Biochemist: The target is a GCN5-like N-acetyltransferase from Halobacteria: MDPVAAEVEFRLERLEMGDHRALIAIDGSHEEEMDNRPLADGELAGFVATEIDESPPVFDRPDRVIITDIYVREPYRGTRLAHDLVDRATERAREATCTELALEVDIDNSRAIAFYEKRGFETDRRRMMRPVDSS

The starting design is a 79-residue minibinder: QKKKKNPENGKDYKLLSEEEVIRILLKLIAKLSRASFIKKNPDAKKALKLLLKLAKIFLSFLKFKKKHGYPFFSYRNEI

Co-folded model of the target and the binder:
């Protein structure tokens, strides 16, 4: 028995059963290299991870896609990479018949917030916190 | 996969799904697990080098994904 083949099937089944998806950007790739192997000195350029946020049963709203993580390595900032990653998340939303693409971003992350506003995101809700008097 | 050409330094990138990366990694492992004389087989040596480089990239991806709640890294939304 080939245990590697069994592991491949197990991992593929888990990915296909879950709604977690990720696209990984690898730098140094060229079209002539894409089918056979990554570039020999390739590195992580960025990624986007998404999941489907299903409406609770008591609400009658469509499901939405959540960007759970997005990362662009510094040399690729200011390139199309961040836009391409959001475009792919948008594509997933359309294919899943979700009408919304949502995310969470720290309020002090002004660079990311500016990028998302340019992409048409708007603030949906606020998480509010206060200290308690046990101190 | 379509590539964007708007870099200051001409860099390109290739987009692979997580599933595609895992399948490539497992195919390379299967190839090497069947090789009897890896040290003397040039094709097996190339496969091992590719496996190690792709595994490093995948581990970097997993590291950033798993540490997304850490304020020091701010990498969840580094764009």
């Amino acid at each position: 028995m080939d245990p590697v083949a069994a592991e491949v099937e197990f991992r593929l089944e888990r990915l296909e059963m879950g709604d977690h998806r990720a696209l990984i950007a690898i730098d140094g790739s060229h079209e002539e290299e894409m089918d056979n192997r990554p570039l020999a000195d390739g590195e992580l350029a960025g990624f986007v991870a998404t999941e489907i946020d299903e409406s609770p049963p008591v609400f009658d709203r469509p499901d939405r896609v959540i960007i759970t993580d997005i990362y662009v390595r510094e040399p690729y900032r200011g390139t199309r990479l961040a836009h391409d990653l959001v475009d792919r998340a948008t594509e997933r939303a359309r294919e899943a018949t979700c009408t919304e693409l949502a995310l969470e971003v720290d309020i002090d992350n002004s660079r990311a917030i500016a990028f998302y506003e340019k992409r048409g995101f708007e603030t949906d809700r606020r998480r509010m916190m206060r200290p308690v008097d046990s101190s | 996969q379509k590539k964007k050409k708007n870099p200051e330094n001409g860099k390109d990138y290739k987009l692979l799904s997580e599933e595609e990366v895992i399948r490539i990694l497992l195919k390379l492992i299967a190839k090497l697990s069947r090789a009897s004389f890896i040290k003397k087989n040039p094709d097996a040596k190339k496969a091992l080098k590719l496996l190690l480089k792709l595994a490093k990239i995948f581990l970097s991806f997993l590291k950033f994904k798993k540490k997304h709640g850490y304020p020091f890294f701010s990498y969840r939304n580094e764009i």

Where do they meet?

Structural biologist: Every structure and outcome here is computed, with no measured affinity behind it. The binder's strand pairs with target I24 and I26. Its first helix lies along target V4, V8 and L12, and its second covers the target's sheet around I24, L44 and F47. Its last residue, I79, sits among target I70, V72, F115 and Y116.

Biochemist: Binder Y13 lies against target Y76 and L81 and hydrogen-bonds to D84, while E78, in the binder's tail, forms a salt bridge with target R77. How would Y13->F + E78->M change engagement?

Structural biologist: It weakens predicted engagement, so the starting design remains the current lead. The mutant has no reliable pose. Both edits remove polar groups that had partners, and either loss could matter.

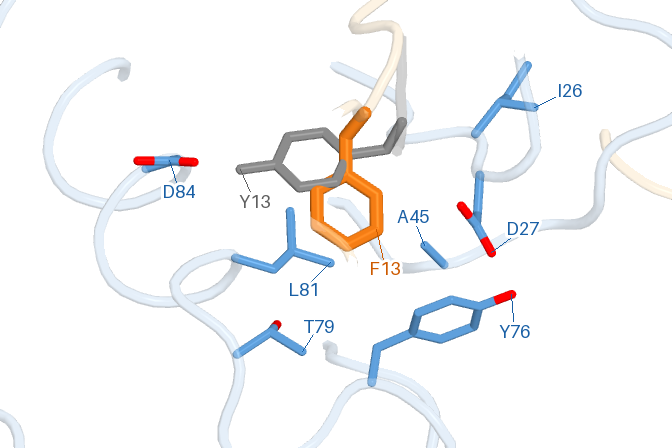
Binder edit Y13->F near target Y76, L81 and D84, with the old side chain gray, the new one orange and target residues blue. Dashes in these pictures mark polar contacts in a single prediction; the description keeps to bonds found in a majority of the models.

Biochemist: Suppose E78->Q alone were introduced, removing the charge that pairs with target R77. What would happen to binding?

Structural biologist: It is predicted to improve, and this becomes the current lead. The pose shifts, and Q78 makes backbone hydrogen bonds with target I70 and V72 while resting against Y71. Giving up the salt bridge may free the still-polar tail to pair with that strand.

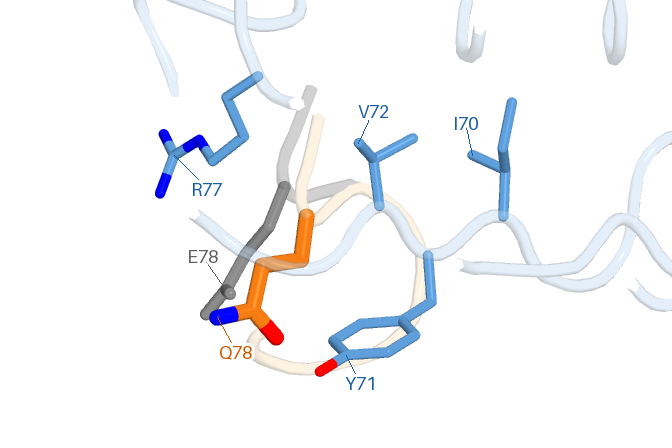
Binder edit E78->Q with target I70, Y71, V72 and R77.

Biochemist: Binder L16 pairs its backbone with target I24, and L62, on the second helix, touches target E7 and R11. Is complex formation favoured or disfavoured by L16->V + L62->K?

Structural biologist: Strongly disfavoured, in the prediction. V16 keeps the pairing and adds contact with target I26 and L39, but K62 puts a positive charge beside target R11. Repulsion is plausible, though the valine may share the blame.

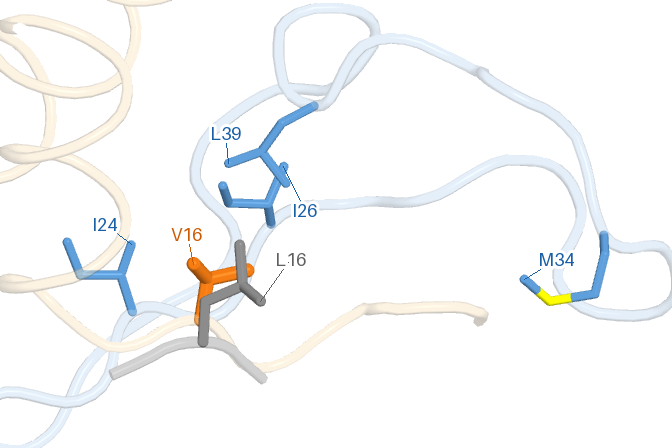
Binder edit L16->V with target I24, I26 and L39.

Biochemist: On the binder's second helix, K49 has no lasting partner, while F58 meets target V8, R11 and I24. Does K49->Q + F58->L make the association less stable?

Structural biologist: Yes, the modelled association is far less stable, with no dependable placement. Leucine may be too small to bridge the target's helix and sheet, but that edit isn't isolated.

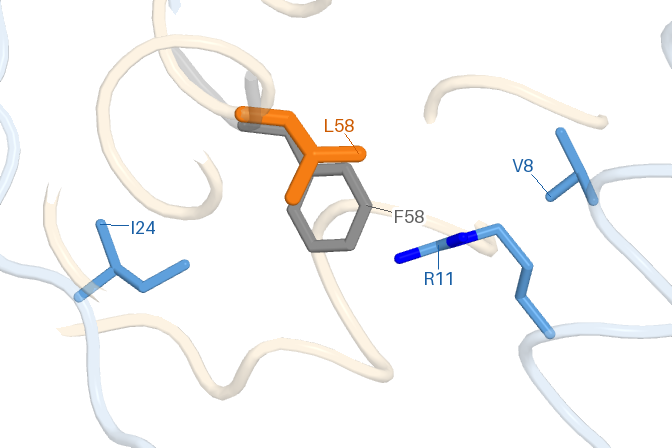
Binder edit F58->L with target V8, R11 and I24.

Biochemist: Along that helix, binder L54 and S60 only graze target I26 and L44, respectively. How would L54->V + S60->G change engagement?

Structural biologist: It greatly weakens predicted engagement and leaves the pose uncertain. Such light contacts don't explain that. Valine and glycine both suit helices poorly, so the binder's own structure may suffer.

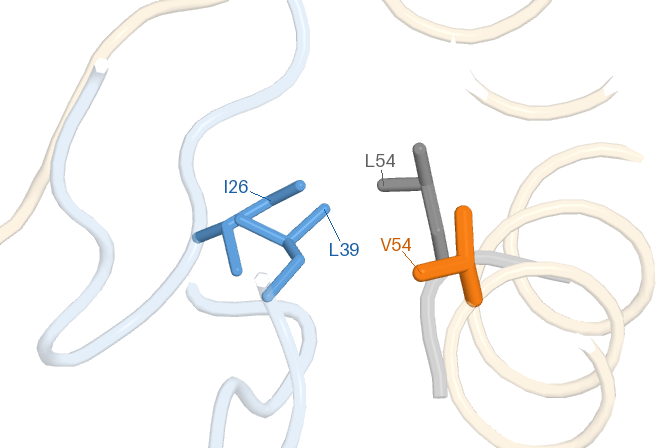
Binder edit L54->V with target I26 and L39.

Biochemist: In the binder's strand, Y13 contacts target Y76, L81 and D84, and L16 pairs with target I24. Suppose Y13->F + L16->F were introduced?

Structural biologist: Binding is expected to weaken sharply, and no trustworthy pose emerges. Both mutants lacking the tyrosine hydroxyl lose ground, hinting that its bond to target D84 matters, but each carries a second edit.

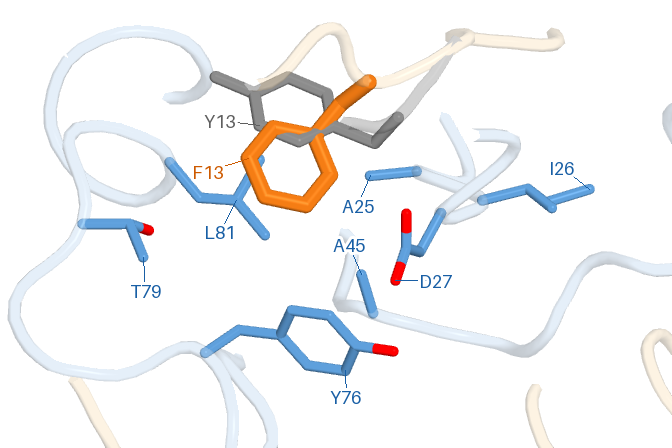
Binder edit Y13->F with target A25, Y76 and L81.

Biochemist: Binder K14 pairs with target I26 and touches E31, while F64, on the second helix, covers target L44, F47 and Y71. Is complex formation favoured or disfavoured by K14->A + F64->I?

Structural biologist: Favoured, by the computation, and both edits join the current lead. A14 keeps the backbone bond, which needs no long side chain, and I64 still meets target F47 and Y71. The contacts don't explain the gain or show which edit supplies it.

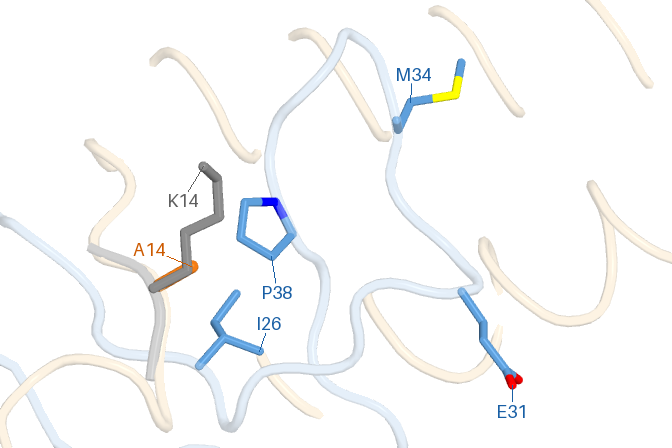
Binder edit K14->A with target I26, E31 and M34.

Biochemist: Binder A14 now holds that bond to target I26, and loop residue H68 hydrogen-bonds to target D69. Does A14->V + H68->G make the association less stable?

Structural biologist: No, predicted stability is about the same, so neither edit is kept. V14 preserves the pairing, and G68 hardly reaches target D69. A new backbone hydrogen bond from binder S74 to target D106 may compensate.

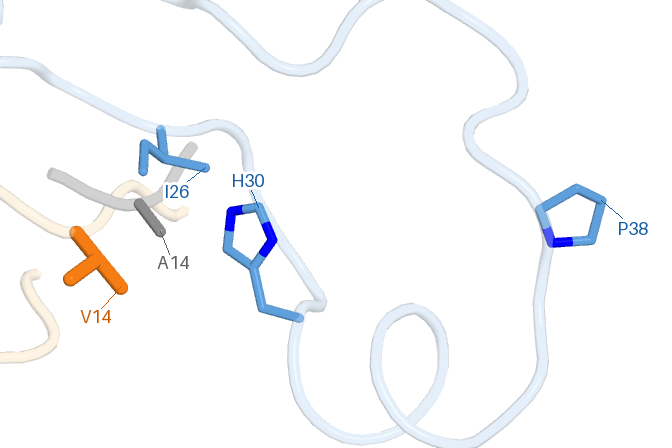
Binder edit A14->V with target I26, H30 and P38.

Biochemist: In the binder's tail, R76 hydrogen-bonds to the backbone of target T68 and I70 and leans on D69. How would R76->Y change engagement?

Structural biologist: It leaves modelled engagement essentially unchanged, and the current lead stays. Y76 pairs its backbone with target T68 and I70 and touches D69 and Y71. This position probably works largely through its main chain.

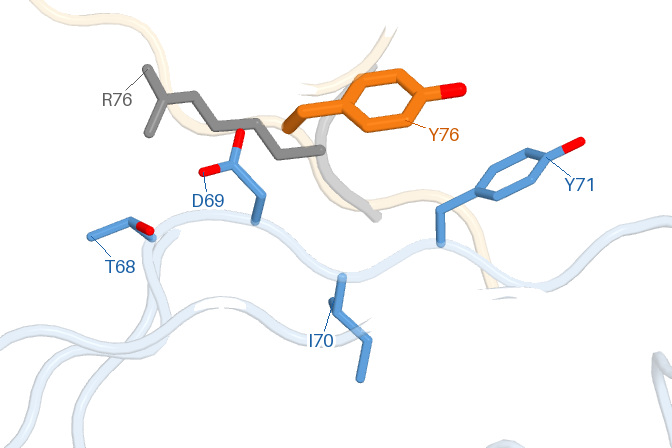
Binder edit R76->Y with target T68, D69, I70 and Y71.

Biochemist: E18, on the binder's first helix, shares a backbone hydrogen bond with target A22. Suppose E18->L were introduced. What would happen?

Structural biologist: Predicted binding falls steeply, with no convincing pose. The backbone bond alone can't explain it, since leucine could make one too. Glutamate also bonds to target H20 in the starting design, so this spot may need a polar side chain.

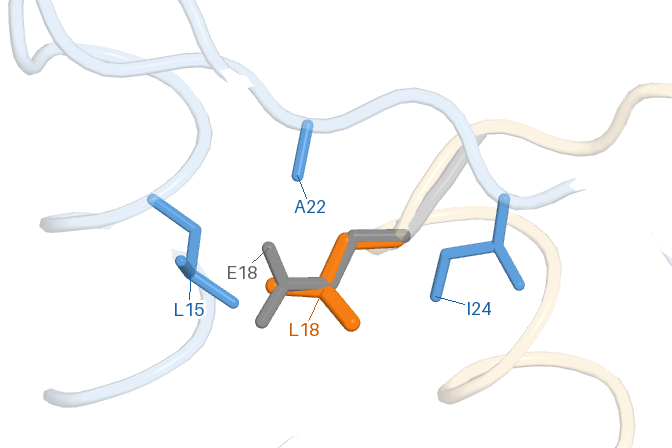
Binder edit E18->L with target L15, A22 and I24.

Biochemist: Binder L16 pairs with target I24 and touches R37. F61, on the second helix, rests on target A22, I24, L44 and F47. Is complex formation favoured or disfavoured by L16->I + F61->M?

Structural biologist: Heavily disfavoured in the model. I16 keeps its pairing and lies against target I24 and I26, but M61 reaches only target I24 and F47, and binder R76 loses its bond to target I70. The ring probably fills this patch better, although branching near the backbone at binder position 16 could also hurt.

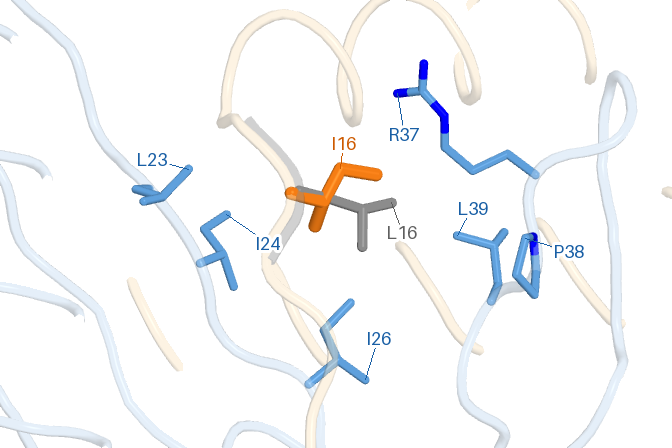
Binder edit L16->I with target I24, I26 and R37.

Biochemist: Binder loop residue D12 pairs its backbone with target G28, and K53, on the second helix, just brushes target D41. Does D12->W + K53->R make the association less stable?

Structural biologist: No, computed stability is much the same, and the current lead stands. W12 retains the backbone bond, and R53 hydrogen-bonds to the backbone of target A40. The tryptophan finds no steady packing, which may be why its bulk adds little.

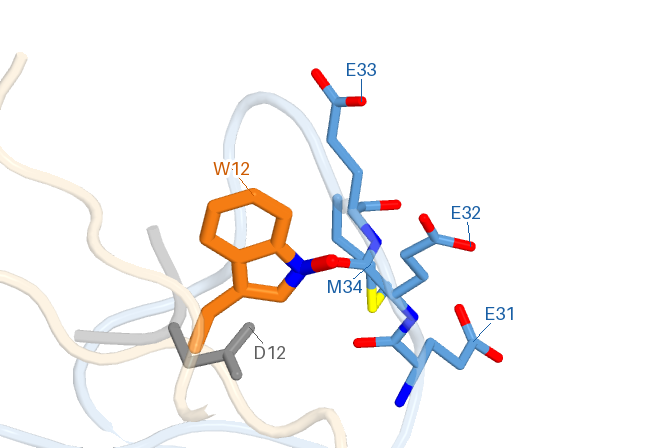
Binder edit D12->W near target E31, E32, E33 and M34, with the old binder laid onto the new pose.

Biochemist: Binder I79 nestles among target I70, V72, A82, A112, F115 and Y116, with a backbone hydrogen bond to R111. How would I79->L change engagement?

Structural biologist: Predicted engagement hardly moves, so isoleucine stays. L79 loses target A82 and R111 but keeps the other contacts. The pocket seems to accept either shape of this hydrophobic side chain.

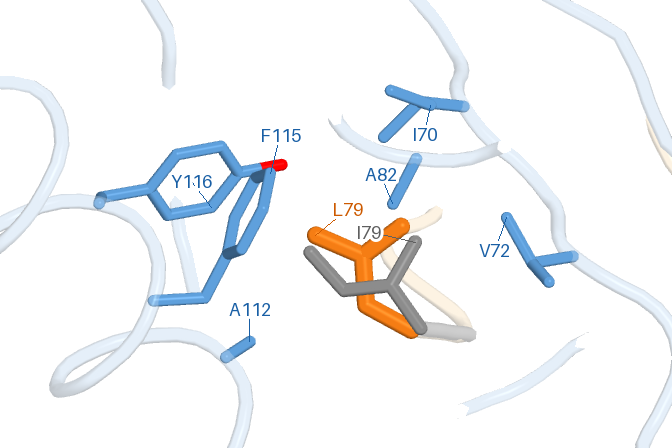
Binder edit I79->L with target I70, V72, F115 and Y116.

Biochemist: In the current lead, neither I22 on the first helix nor L50 on the second touches the target consistently. Suppose I22->L + L50->R were introduced?

Structural biologist: Binding is expected to improve, and this mutant becomes the current lead. L22 settles against target V8, R11 and L12, binder L26 gains target A5 and L12, and R50 forms a salt bridge with target D35. Closer helix packing, the charge pair or both could be responsible.

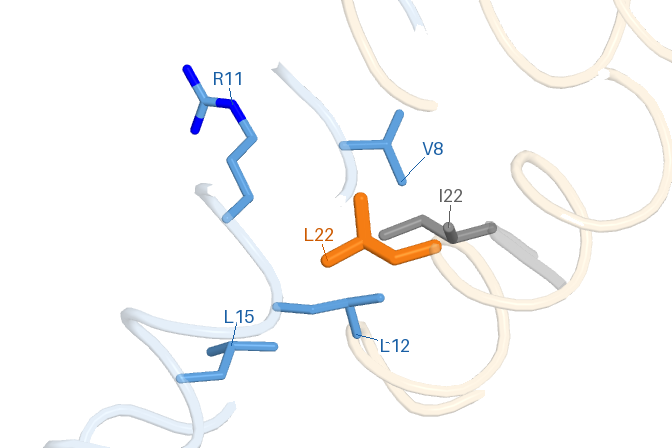
Binder edit I22->L with target V8, R11 and L12.

Biochemist: In the binder's opening loop, E8 has no regular partner, while the backbone of D12 bonds to target G28 and Y76. Is complex formation favoured or disfavoured by E8->V + D12->W?

Structural biologist: Neither; predicted formation is about the same, and the edits are dropped. Binder V8 only skims target T79, and W12 keeps the bond to target G28 but loses Y76. These side chains appear to contribute little.

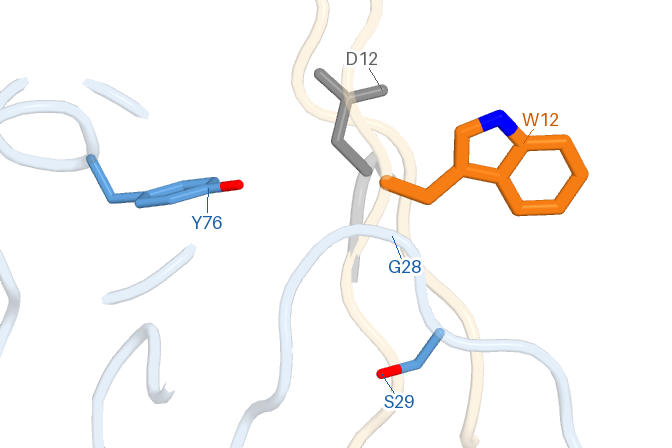
Binder edit D12->W with target G28, S29 and Y76.

Biochemist: Binder L16 pairs with target I24, and I57, on the second helix, fits against target I26, G42, E43 and L44. Does L16->M + I57->A make the association less stable?

Structural biologist: Yes, the modelled association becomes less stable. M16 keeps the pairing, but A57 reaches only target I26 and L44. Alanine may leave that patch underfilled, though this mutant alone can't separate the edits.

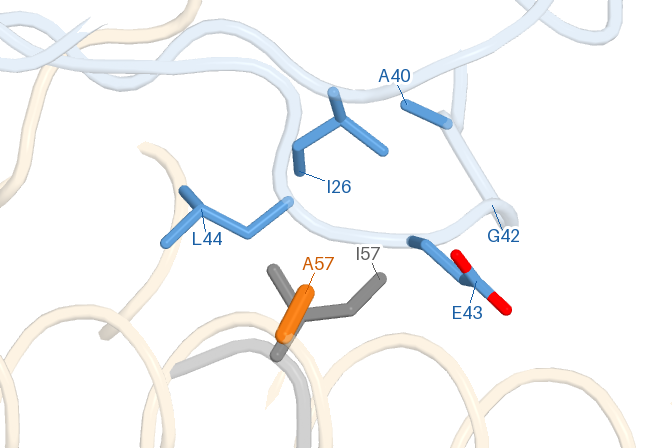
Binder edit I57->A with target I26, G42, E43 and L44.

Biochemist: How would L16->M alone, at that same pairing with target I24, change engagement?

Structural biologist: It leaves predicted engagement about level and isn't kept. The pairing persists, though binder D12 loses its bond to target G28. Since methionine is tolerated, I57->A is the likely cause of the previous loss.

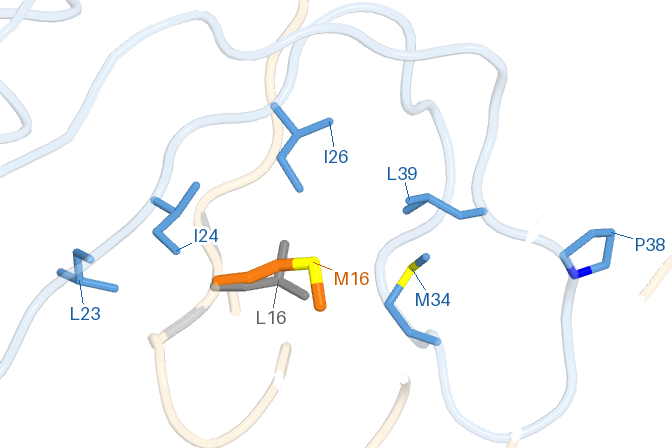
Binder edit L16->M with target I24, I26 and L39.

Biochemist: Binder L15, in the strand, touches target A25, and binder L22 lies against target V8, R11 and L12. Suppose L15->F + L22->R were introduced?

Structural biologist: Binding is predicted to weaken greatly. F15 adds target L23, L81, L85 and R88, but R22 merely grazes target L15, and binder Y13 loses its bond to target D84. Arginine probably suits that largely hydrophobic helix face poorly, and the new ring may also disturb the tyrosine.

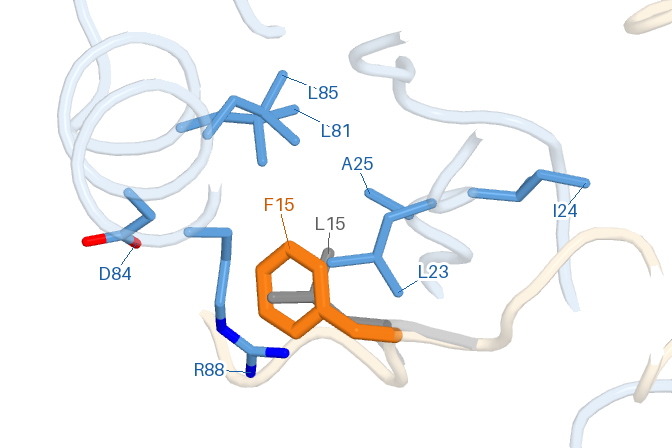
Binder edit L15->F with target L23, A25, L81, L85 and R88.

Biochemist: Which design comes out best overall?

Structural biologist: The one carrying K14->A + I22->L + L50->R + F64->I + E78->Q, with a confidently modelled interface and far better predicted binding than the start: QKKKKNPENGKDYALLSEEEVLRILLKLIAKLSRASFIKKNPDAKKALKRLLKLAKIFLSFLKIKKKHGYPFFSYRNQI

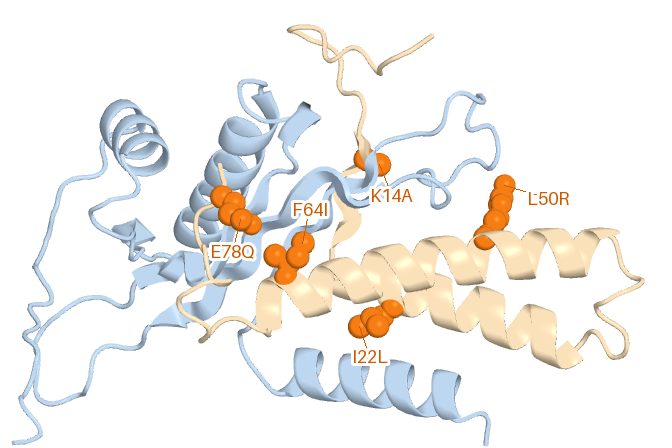
The whole final complex, with the target pale blue, the binder pale orange and side chains that differ from the start as orange spheres.

Biochemist: So what does this target want from a binder?

Structural biologist: The predictions favour backbone pairing in two places: binder A14 and L16 with target I26 and I24, and binder R76 and Q78 with target I70 and V72. Neutral glutamine at binder position 78 is the only improvement traced to a single edit.

They also favour substantial hydrophobic side chains. Binder I57, F58 and F61 cover the target's sheet, binder L22 and L26 meet its helix, and isoleucine or leucine at binder position 79 fills the pocket by target F115. Among the binder's polar residues, they support keeping E18 and, less certainly, Y13 by target D84 and R50 by target D35. Binder positions 12, 14 and 76 tolerate quite different side chains.

Leucine at binder position 18 is clearly disfavoured. The other warnings come from paired edits and are more tentative: avoid shrinking binder I57, replacing the rings at 58 and 61, putting positive charge at 22 or 62 near target R11, or adding poor helix formers to the binder's second helix.